Our target is the histidine phosphotransferase ChpT C-terminal domain-containing protein from a Rhodospirillaceae bacterium.

Target sequence: MTEVTDREIALQTKLAEMLCSKLCHDLISPIGAINNGLEFLQDADSGMADDAAILIGGSAKRAAQKLAYFRLAFGVGGSGDNMDITTVRSLIDELAVEKKISTEWEGEEQRFTGAISKNFGKLMLNLALLAADCLPRGGLVTFSMPNFPQNFDAKVVISGDKCQMRDDIKSVLEPNLNPDDLTARNVISFFCKLLAKNNGNRLILREKSPHLIEFEIS

Starting binder, a 63-residue minibinder: MDEFDKVIKKIDKLYILIAELQELLKKLFSNKLSREERRKAIEKMYKLIQEMLKFLKEFEKKQ

This is the structural model for those sequences.
Amino acid sequence: MTEVTDREIALQTKLAEMLCSKLCHDLISPIGAINNGLEFLQDADSGMADDAAILIGGSAKRAAQKLAYFRLAFGVGGSGDNMDITTVRSLIDELAVEKKISTEWEGEEQRFTGAISKNFGKLMLNLALLAADCLPRGGLVTFSMPNFPQNFDAKVVISGDKCQMRDDIKSVLEPNLNPDDLTARNVISFFCKLLAKNNGNRLILREKSPHLIEFEIS
Amino acid sequence: MDEFDKVIKKIDKLYILIAELQELLKKLFSNKLSREERRKAIEKMYKLIQEMLKFLKEFEKKQ
Repeated sequence: MTEVTDREIALQTKLAEMLCSKLCHDLISPIGAINNGLEFLQDADSGMADDAAILIGGSAKRAAQKLAYFRLAFGVGGSGDNMDITTVRSLIDELAVEKKISTEWEGEEQRFTGAISKNFGKLMLNLALLAADCLPRGGLVTFSMPNFPQNFDAKVVISGDKCQMRDDIKSVLEPNLNPDDLTARNVISFFCKLLAKNNGNRLILREKSPHLIEFEIS
Repeated sequence: MDEFDKVIKKIDKLYILIAELQELLKKLFSNKLSREERRKAIEKMYKLIQEMLKFLKEFEKKQ
């Protein structure tokens, strides 16, 4: 095996490890909230029984939604498998609500129905995670695919009171990423780059202003 | 073994634990449980949560 091949194997192994770490990290909060709700429920004299039920039920639903999201976003490679774009849109819209993010889907709604390739669906799900990381105070994410379905060129426009692309997100765009630089915090940006490349596309991330970021897939 | 199969197995394990918790919640809030059955359900839910938290925290530290 060449040294380039060995680096690729190391990156693939580290990618899987960091996706798993991201999964675990994102689940601690909703599971911790369930635990807090159980503590209130065990207090039989507490006037908090209805509040505990709401907290436990809501937090369990959030955990289940995150797991469903991650199963598709990180899941099985799938030559031959398709996703329904409507399912992808629903998952993204649900993710956005918890982050105070509004979503817009530019084009006629008929353009965004039907089957898409699994790799394209995974890319969309991971781009939405990355967009949310860029909106610490919420905002708007607009998905645009002007030539769909003839090609998958796309733009994701991210706007808000504060748009921020962390340095560790930007560092994975460098052509010779060291596997040791891959972390749970930047793994989604690297995975987006890989998924775009597997589709024959290039991913470009642009900071236009403190209020505007664009992801371009060409 | 595919490294991504390992990620999916972890997702599936956590999904099973969450589904079991959700079933216990449904029983608890149906008002069909005796006082003792309610207490045992809460204890089981607590054990499930501690198992999930331990699993998640041990994995995070190894990273």

Every structure and every change in binding we discuss is a computer prediction, and none has been measured.

## Round 1: F4M

After F4M, the binder is predicted to gain affinity over the starting design. Phe4, early in the binder's first helix, rests against the target's Leu15, Leu19 and Phe191. Methionine keeps Leu19 and trades the other two for Ala16 and Phe74, while the binder's Glu3 lets go of target Thr13. A flexible hydrophobic chain may settle into this patch more easily than a rigid ring. This variant becomes our incumbent, the best design so far.

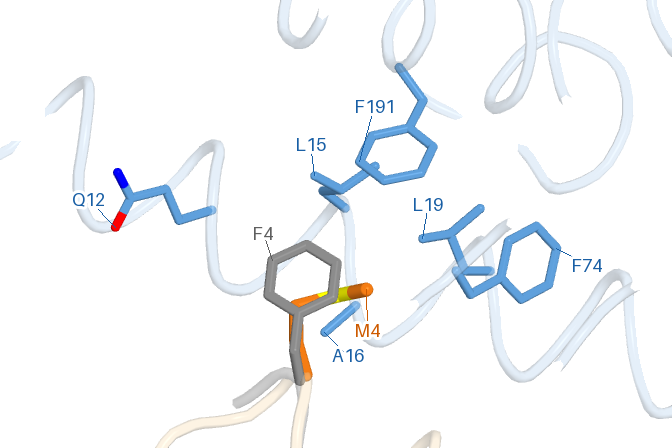
F4M beside target Leu15, Ala16, Leu19, Phe74 and Phe191, with the old side chain gray, the new one orange and the target's residues blue. Each close-up shows one of several predicted models, with close polar atoms joined by dashes; the text follows the consensus of the predictions, so the two can differ.

## Round 2: V7S

The modelled interaction between the target and the V7S variant suffers. One turn along the helix, Val7 covers the target's Ala16 and Cys20, whereas serine only grazes Cys20. The neighbours shift too: binder Met4 exchanges target Phe74 for Leu15, and binder Ile11 loses target Leu67 and Phe70. A small polar group probably leaves this nonpolar spot underfilled. We keep valine.

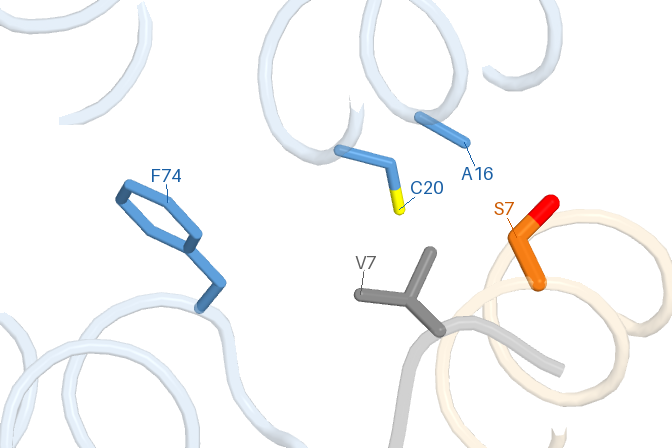
V7S with target Ala16, Cys20 and Phe74.

## Round 3: Q63E

Should Q63E be made, recognition of the target is expected to continue essentially unaltered. The binder's last residue lies against target Ser21, and glutamate keeps that contact and adds a hydrogen bond. At a chain end, that bond may be worth little more than one to water. The incumbent stays.

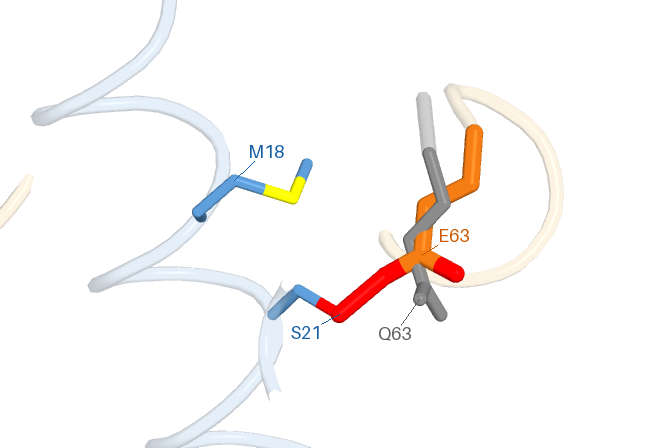
Q63E with target Met18 and Ser21.

## Round 4: I42L

Computed against the incumbent, I42L comes out flat for binding. Ile42, in the binder's second helix, meets the target's Leu41 and Gln42. Leucine, equally large and similarly hydrophobic, retains only Leu41, which suggests that the other contact contributes little. We stay with isoleucine.

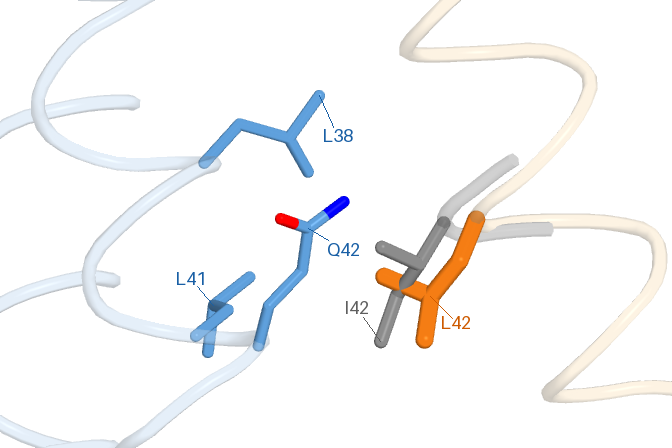
I42L with target Leu38, Leu41 and Gln42.

## Round 5: Q22M

Next we look at Q22M, and the prediction is reduced binding. Gln22, in the first helix, just brushes the target's Ala60, Lys61 and Ala64. Methionine makes firmer contact with Ala60, and binder Tyr46 picks up target Gln42. These added contacts don't explain the loss, though the polar amide may suit this spot better. Glutamine remains.

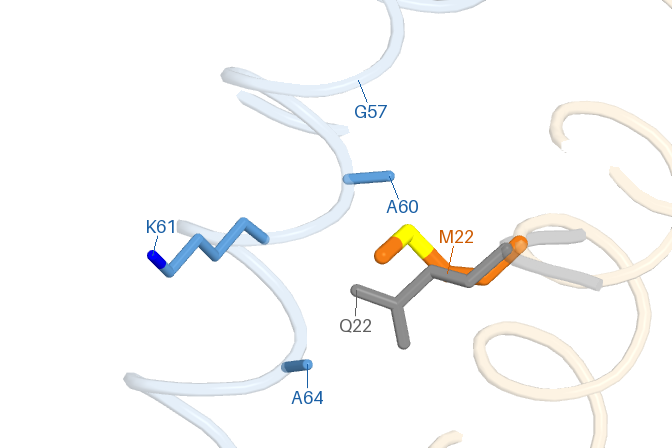
Q22M with target Gly57, Ala60, Lys61 and Ala64.

## Round 6: D12G

After D12G, the binder shows a predicted loss in affinity relative to the incumbent. Asp12, in the first helix, forms a salt bridge with target Arg71, and glycine has no side chain to offer. Target Leu67 also loses the binder's Ile11 and Tyr15, though it gains Ile18. The missing charge pair is a likely cause, but glycine also tends to loosen helices, and this swap cannot separate the two effects. We keep aspartate.

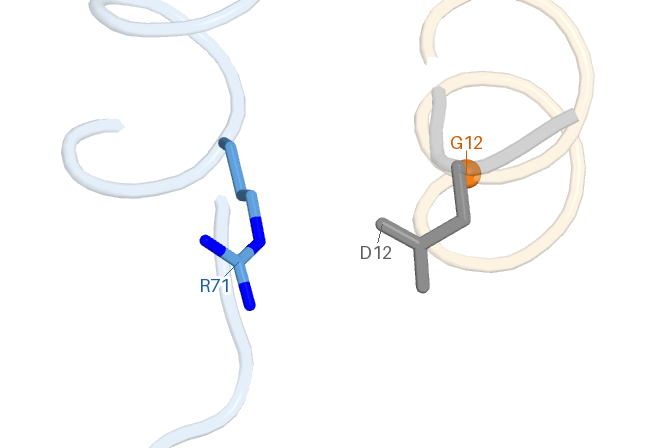
D12G with target Arg71.

## Round 7: E3W

With E3W, the computed interaction with the target suffers. Near the start of the binder, Glu3 hardly reaches target Ala16, while tryptophan spreads across Gln12, Leu15 and Ala16. So the contacts alone would mislead us. Perhaps the ring fits awkwardly, or we miss a negative charge that favors the beginning of a helix. The swap is dropped.

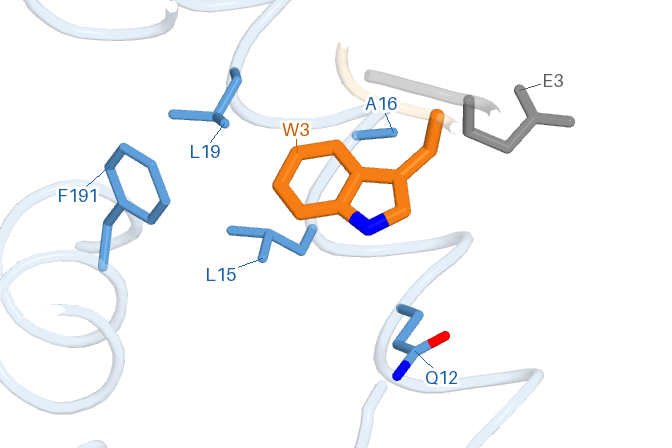
E3W with target Gln12, Leu15, Ala16, Leu19 and Phe191.

## Round 8: R38M

Should R38M be made, recognition is predicted to deteriorate. Arg38, in the second helix, skims target Leu41, and methionine makes no lasting contact at all. So faint a contact hardly accounts for the result; the arginine's charge may matter in some less direct way. Arginine stays.

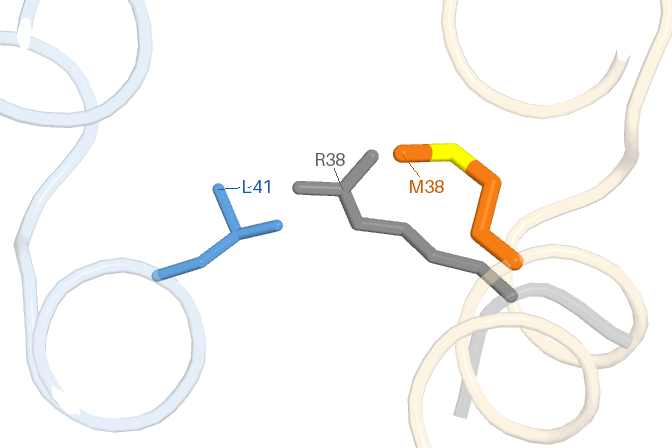
R38M with target Leu41.

## Round 9: Q22E

Set against the incumbent, Q22E computes as negative for binding. Glutamate has nearly the shape of glutamine and the same light touch on the target's Ala60, Lys61 and Ala64. We might expect help from that lysine, but no salt bridge appears. The contacts leave the loss unexplained, and we again keep glutamine.

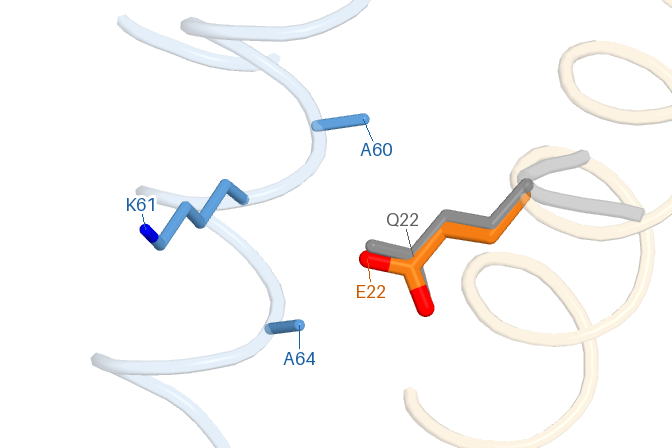
Q22E with target Ala60, Lys61 and Ala64.

## Round 10: Y46F

We turn to Y46F, where the prediction is no real effect on binding. Tyr46, in the second helix, leans on target Leu38. Phenylalanine holds Leu38 and adds Glu39 and Gln42, but binder Ile42 loses target Gln42 and binder Leu53 loses target Asn35. The hydroxyl seems dispensable, and the incumbent is unchanged.

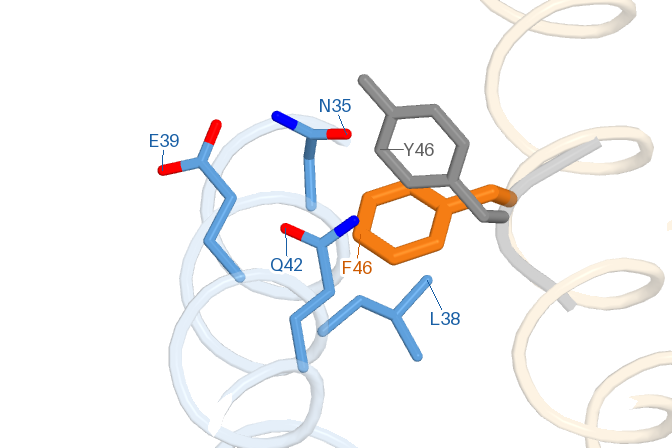
Y46F with target Asn35, Leu38, Glu39 and Gln42.

## Round 11: I49V

After I49V, we see a predicted gain in affinity over the incumbent. Ile49 sits midway along the second helix, against the target's Ile34, Asn35 and Leu38. Valine reaches all three with one carbon fewer, and over on the first helix, binder Gln22 now rests on target Ala60. Trimming the side chain may let the two proteins sit more snugly. The new incumbent carries F4M and I49V.

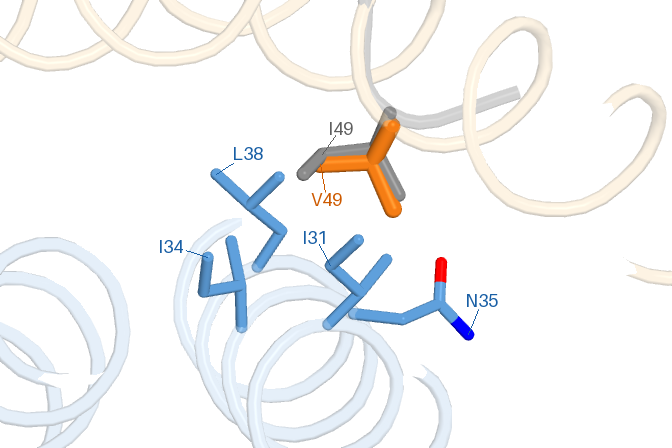
I49V with target Ile31, Ile34, Asn35 and Leu38.

## Round 12: I42Q

The predicted interaction between the target and the I42Q variant is essentially unaffected. In this incumbent, binder Ile42 only brushes target Gln42. The incoming glutamine lies against target Leu41 instead, and binder Ile8 gains target Phe74. With both leucine and a polar residue tolerated, this looks like a permissive edge position. We leave it as isoleucine.

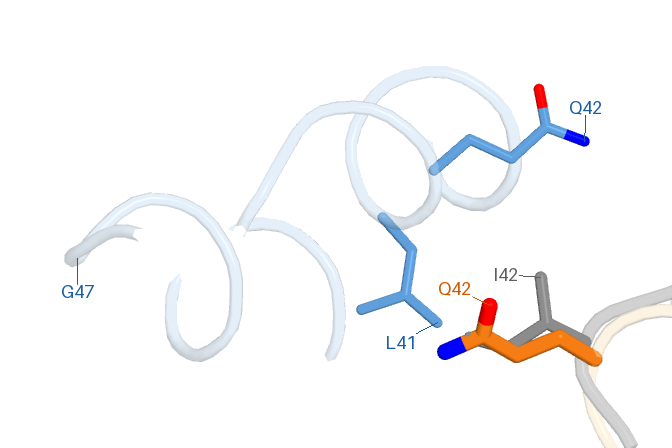
I42Q with target Leu41, Gln42 and Gly47.

## Round 13: K62S

Should K62S be made, modelled recognition carries on much as before. In the binder's tail, neither lysine nor serine holds any steady contact with the target, which probably explains the indifference. Elsewhere, binder Ile8 gains target Phe74 and binder Gln63 leaves target Ser21. The swap is not carried forward.

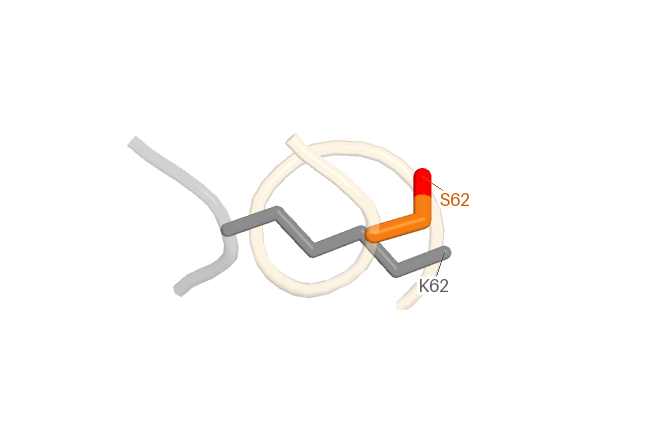
K62S, with the old binder laid onto the new pose and no target residue near enough to draw.

## Round 14: I11Y

Computed against the incumbent, I11Y is strongly negative for binding. Ile11, in the first helix, nestles among the target's Leu23, Leu67, Phe70 and Arg71. Tyrosine keeps only Leu23 and turns toward Cys20 and Cys24. Further along, binder Tyr15 loses target Ala64 and binder Gln22 loses target Ala60, although the helix's first turns gain contacts. The likely reading is that a long, polar-tipped ring cannot fit this pocket and displaces the helix. Isoleucine stays.

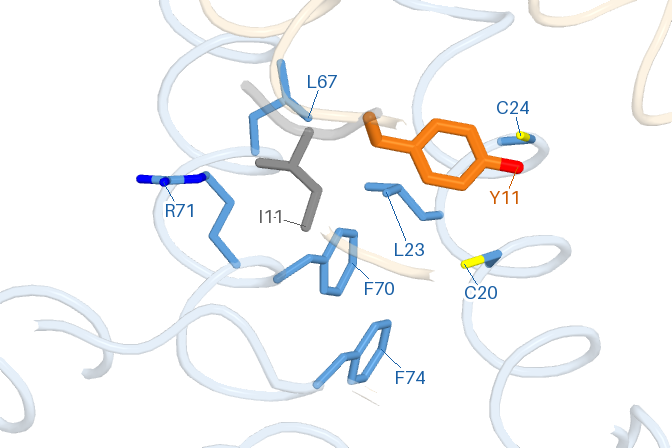
I11Y with target Cys20, Leu23, Cys24, Leu67, Phe70, Arg71 and Phe74.

## Round 15: L56F

Now consider L56F, predicted to leave binding about where it is. Leu56, late in the second helix, covers the target's Cys24, Leu27, Ile28 and Ile31, and phenylalanine covers the same residues. Binder Ile18 gains target Ala60 as binder Gln63 loses target Ser21. This hydrophobic patch apparently has room for a ring without rewarding it, so we keep leucine.

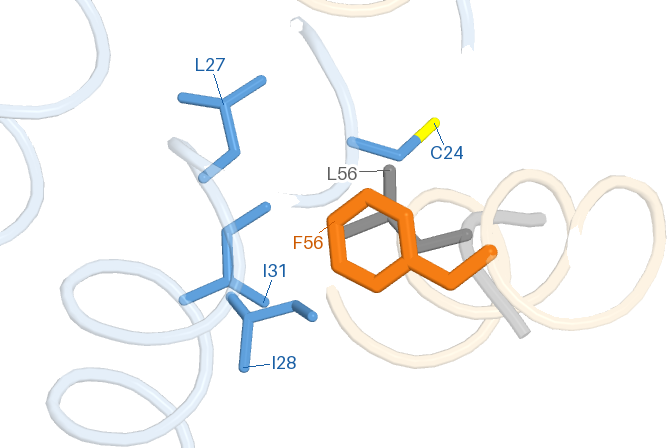
L56F with target Cys24, Leu27, Ile28 and Ile31.

## Round 16: F59M

After F59M, the binder is expected to gain affinity over the incumbent. Phe59, near the end of the second helix, lies on the target's Cys20 and Cys24. Methionine keeps Cys20 and reaches Leu23, while binder Glu60 takes over Cys24. Binder Ile8 also gains target Phe74, and binder Gln63 leaves target Ser21. A slimmer, flexible chain plausibly reaches where the ring could not. F59M joins the incumbent.

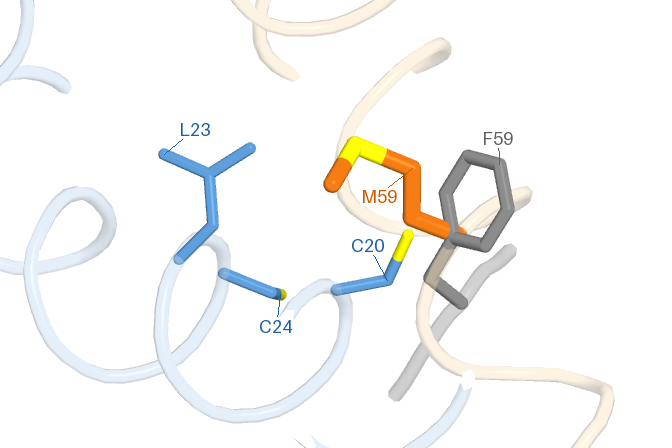
F59M with target Cys20, Leu23 and Cys24.

## Round 17: Q22V

The computed interaction between the target and the Q22V variant suffers. Binder Gln22 now rests on target Ala60, which the shorter valine scarcely reaches, and binder Ile18 loses target Ala64. Methionine, glutamate and valine all fall short here, so the site may prefer a long, polar, uncharged side chain. We keep glutamine.

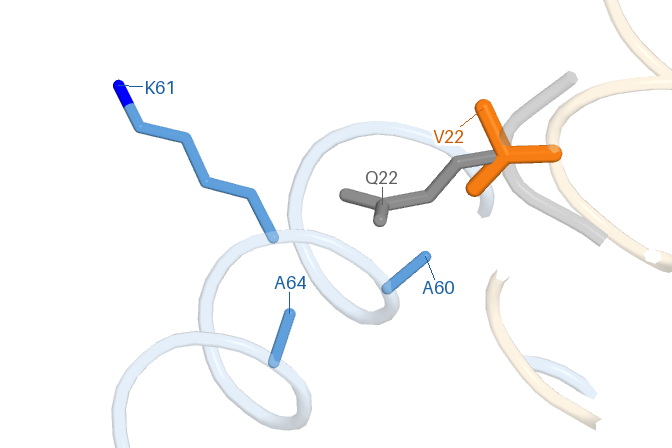
Q22V with target Ala60, Lys61 and Ala64.

## What the target asks of a binder

The best design combines F4M, I49V and F59M, and is predicted to bind far better than the start, with a confidently modelled interface.

Final binder: MDEMDKVIKKIDKLYILIAELQELLKKLFSNKLSREERRKAIEKMYKLVQEMLKFLKEMEKKQ

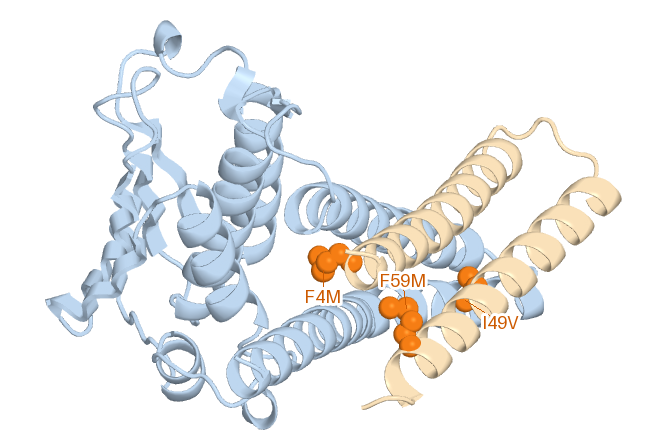
The final complex, with the target pale blue, the binder pale orange and the side chains that differ from the start as orange spheres.

The predictions favor two helices presenting closely fitted hydrophobic side chains. On the binder's first helix, that means flexible Met4 against target Ala16, Leu19 and Phe74, Val7 over Ala16 and Cys20, and Ile11 in the pocket of Leu23, Leu67, Phe70 and Arg71. On the second, it means compact Val49 against target Ile34, Asn35 and Leu38, leucine or phenylalanine at 56 over Cys24, Leu27, Ile28 and Ile31, and Met59 against Cys20 and Leu23.

Among the binder's polar residues, the predictions favor keeping Asp12 paired with target Arg71, Gln22 beside target Ala60 and, for less clear reasons, Glu3 and Arg38. Hydrogen bonds from binder Gln50 to target Asn35 and from binder Glu60 to target His25 are present but untested. Binder positions 42, 46, 62 and 63 tolerate the swaps tried.

Above all, the predictions argue against tyrosine at binder position 11, and also against serine at 7, glycine at 12 and tryptophan at 3. Extra contact alone is a poor guide on this target: every predicted gain comes from a smaller or slimmer side chain that is still hydrophobic.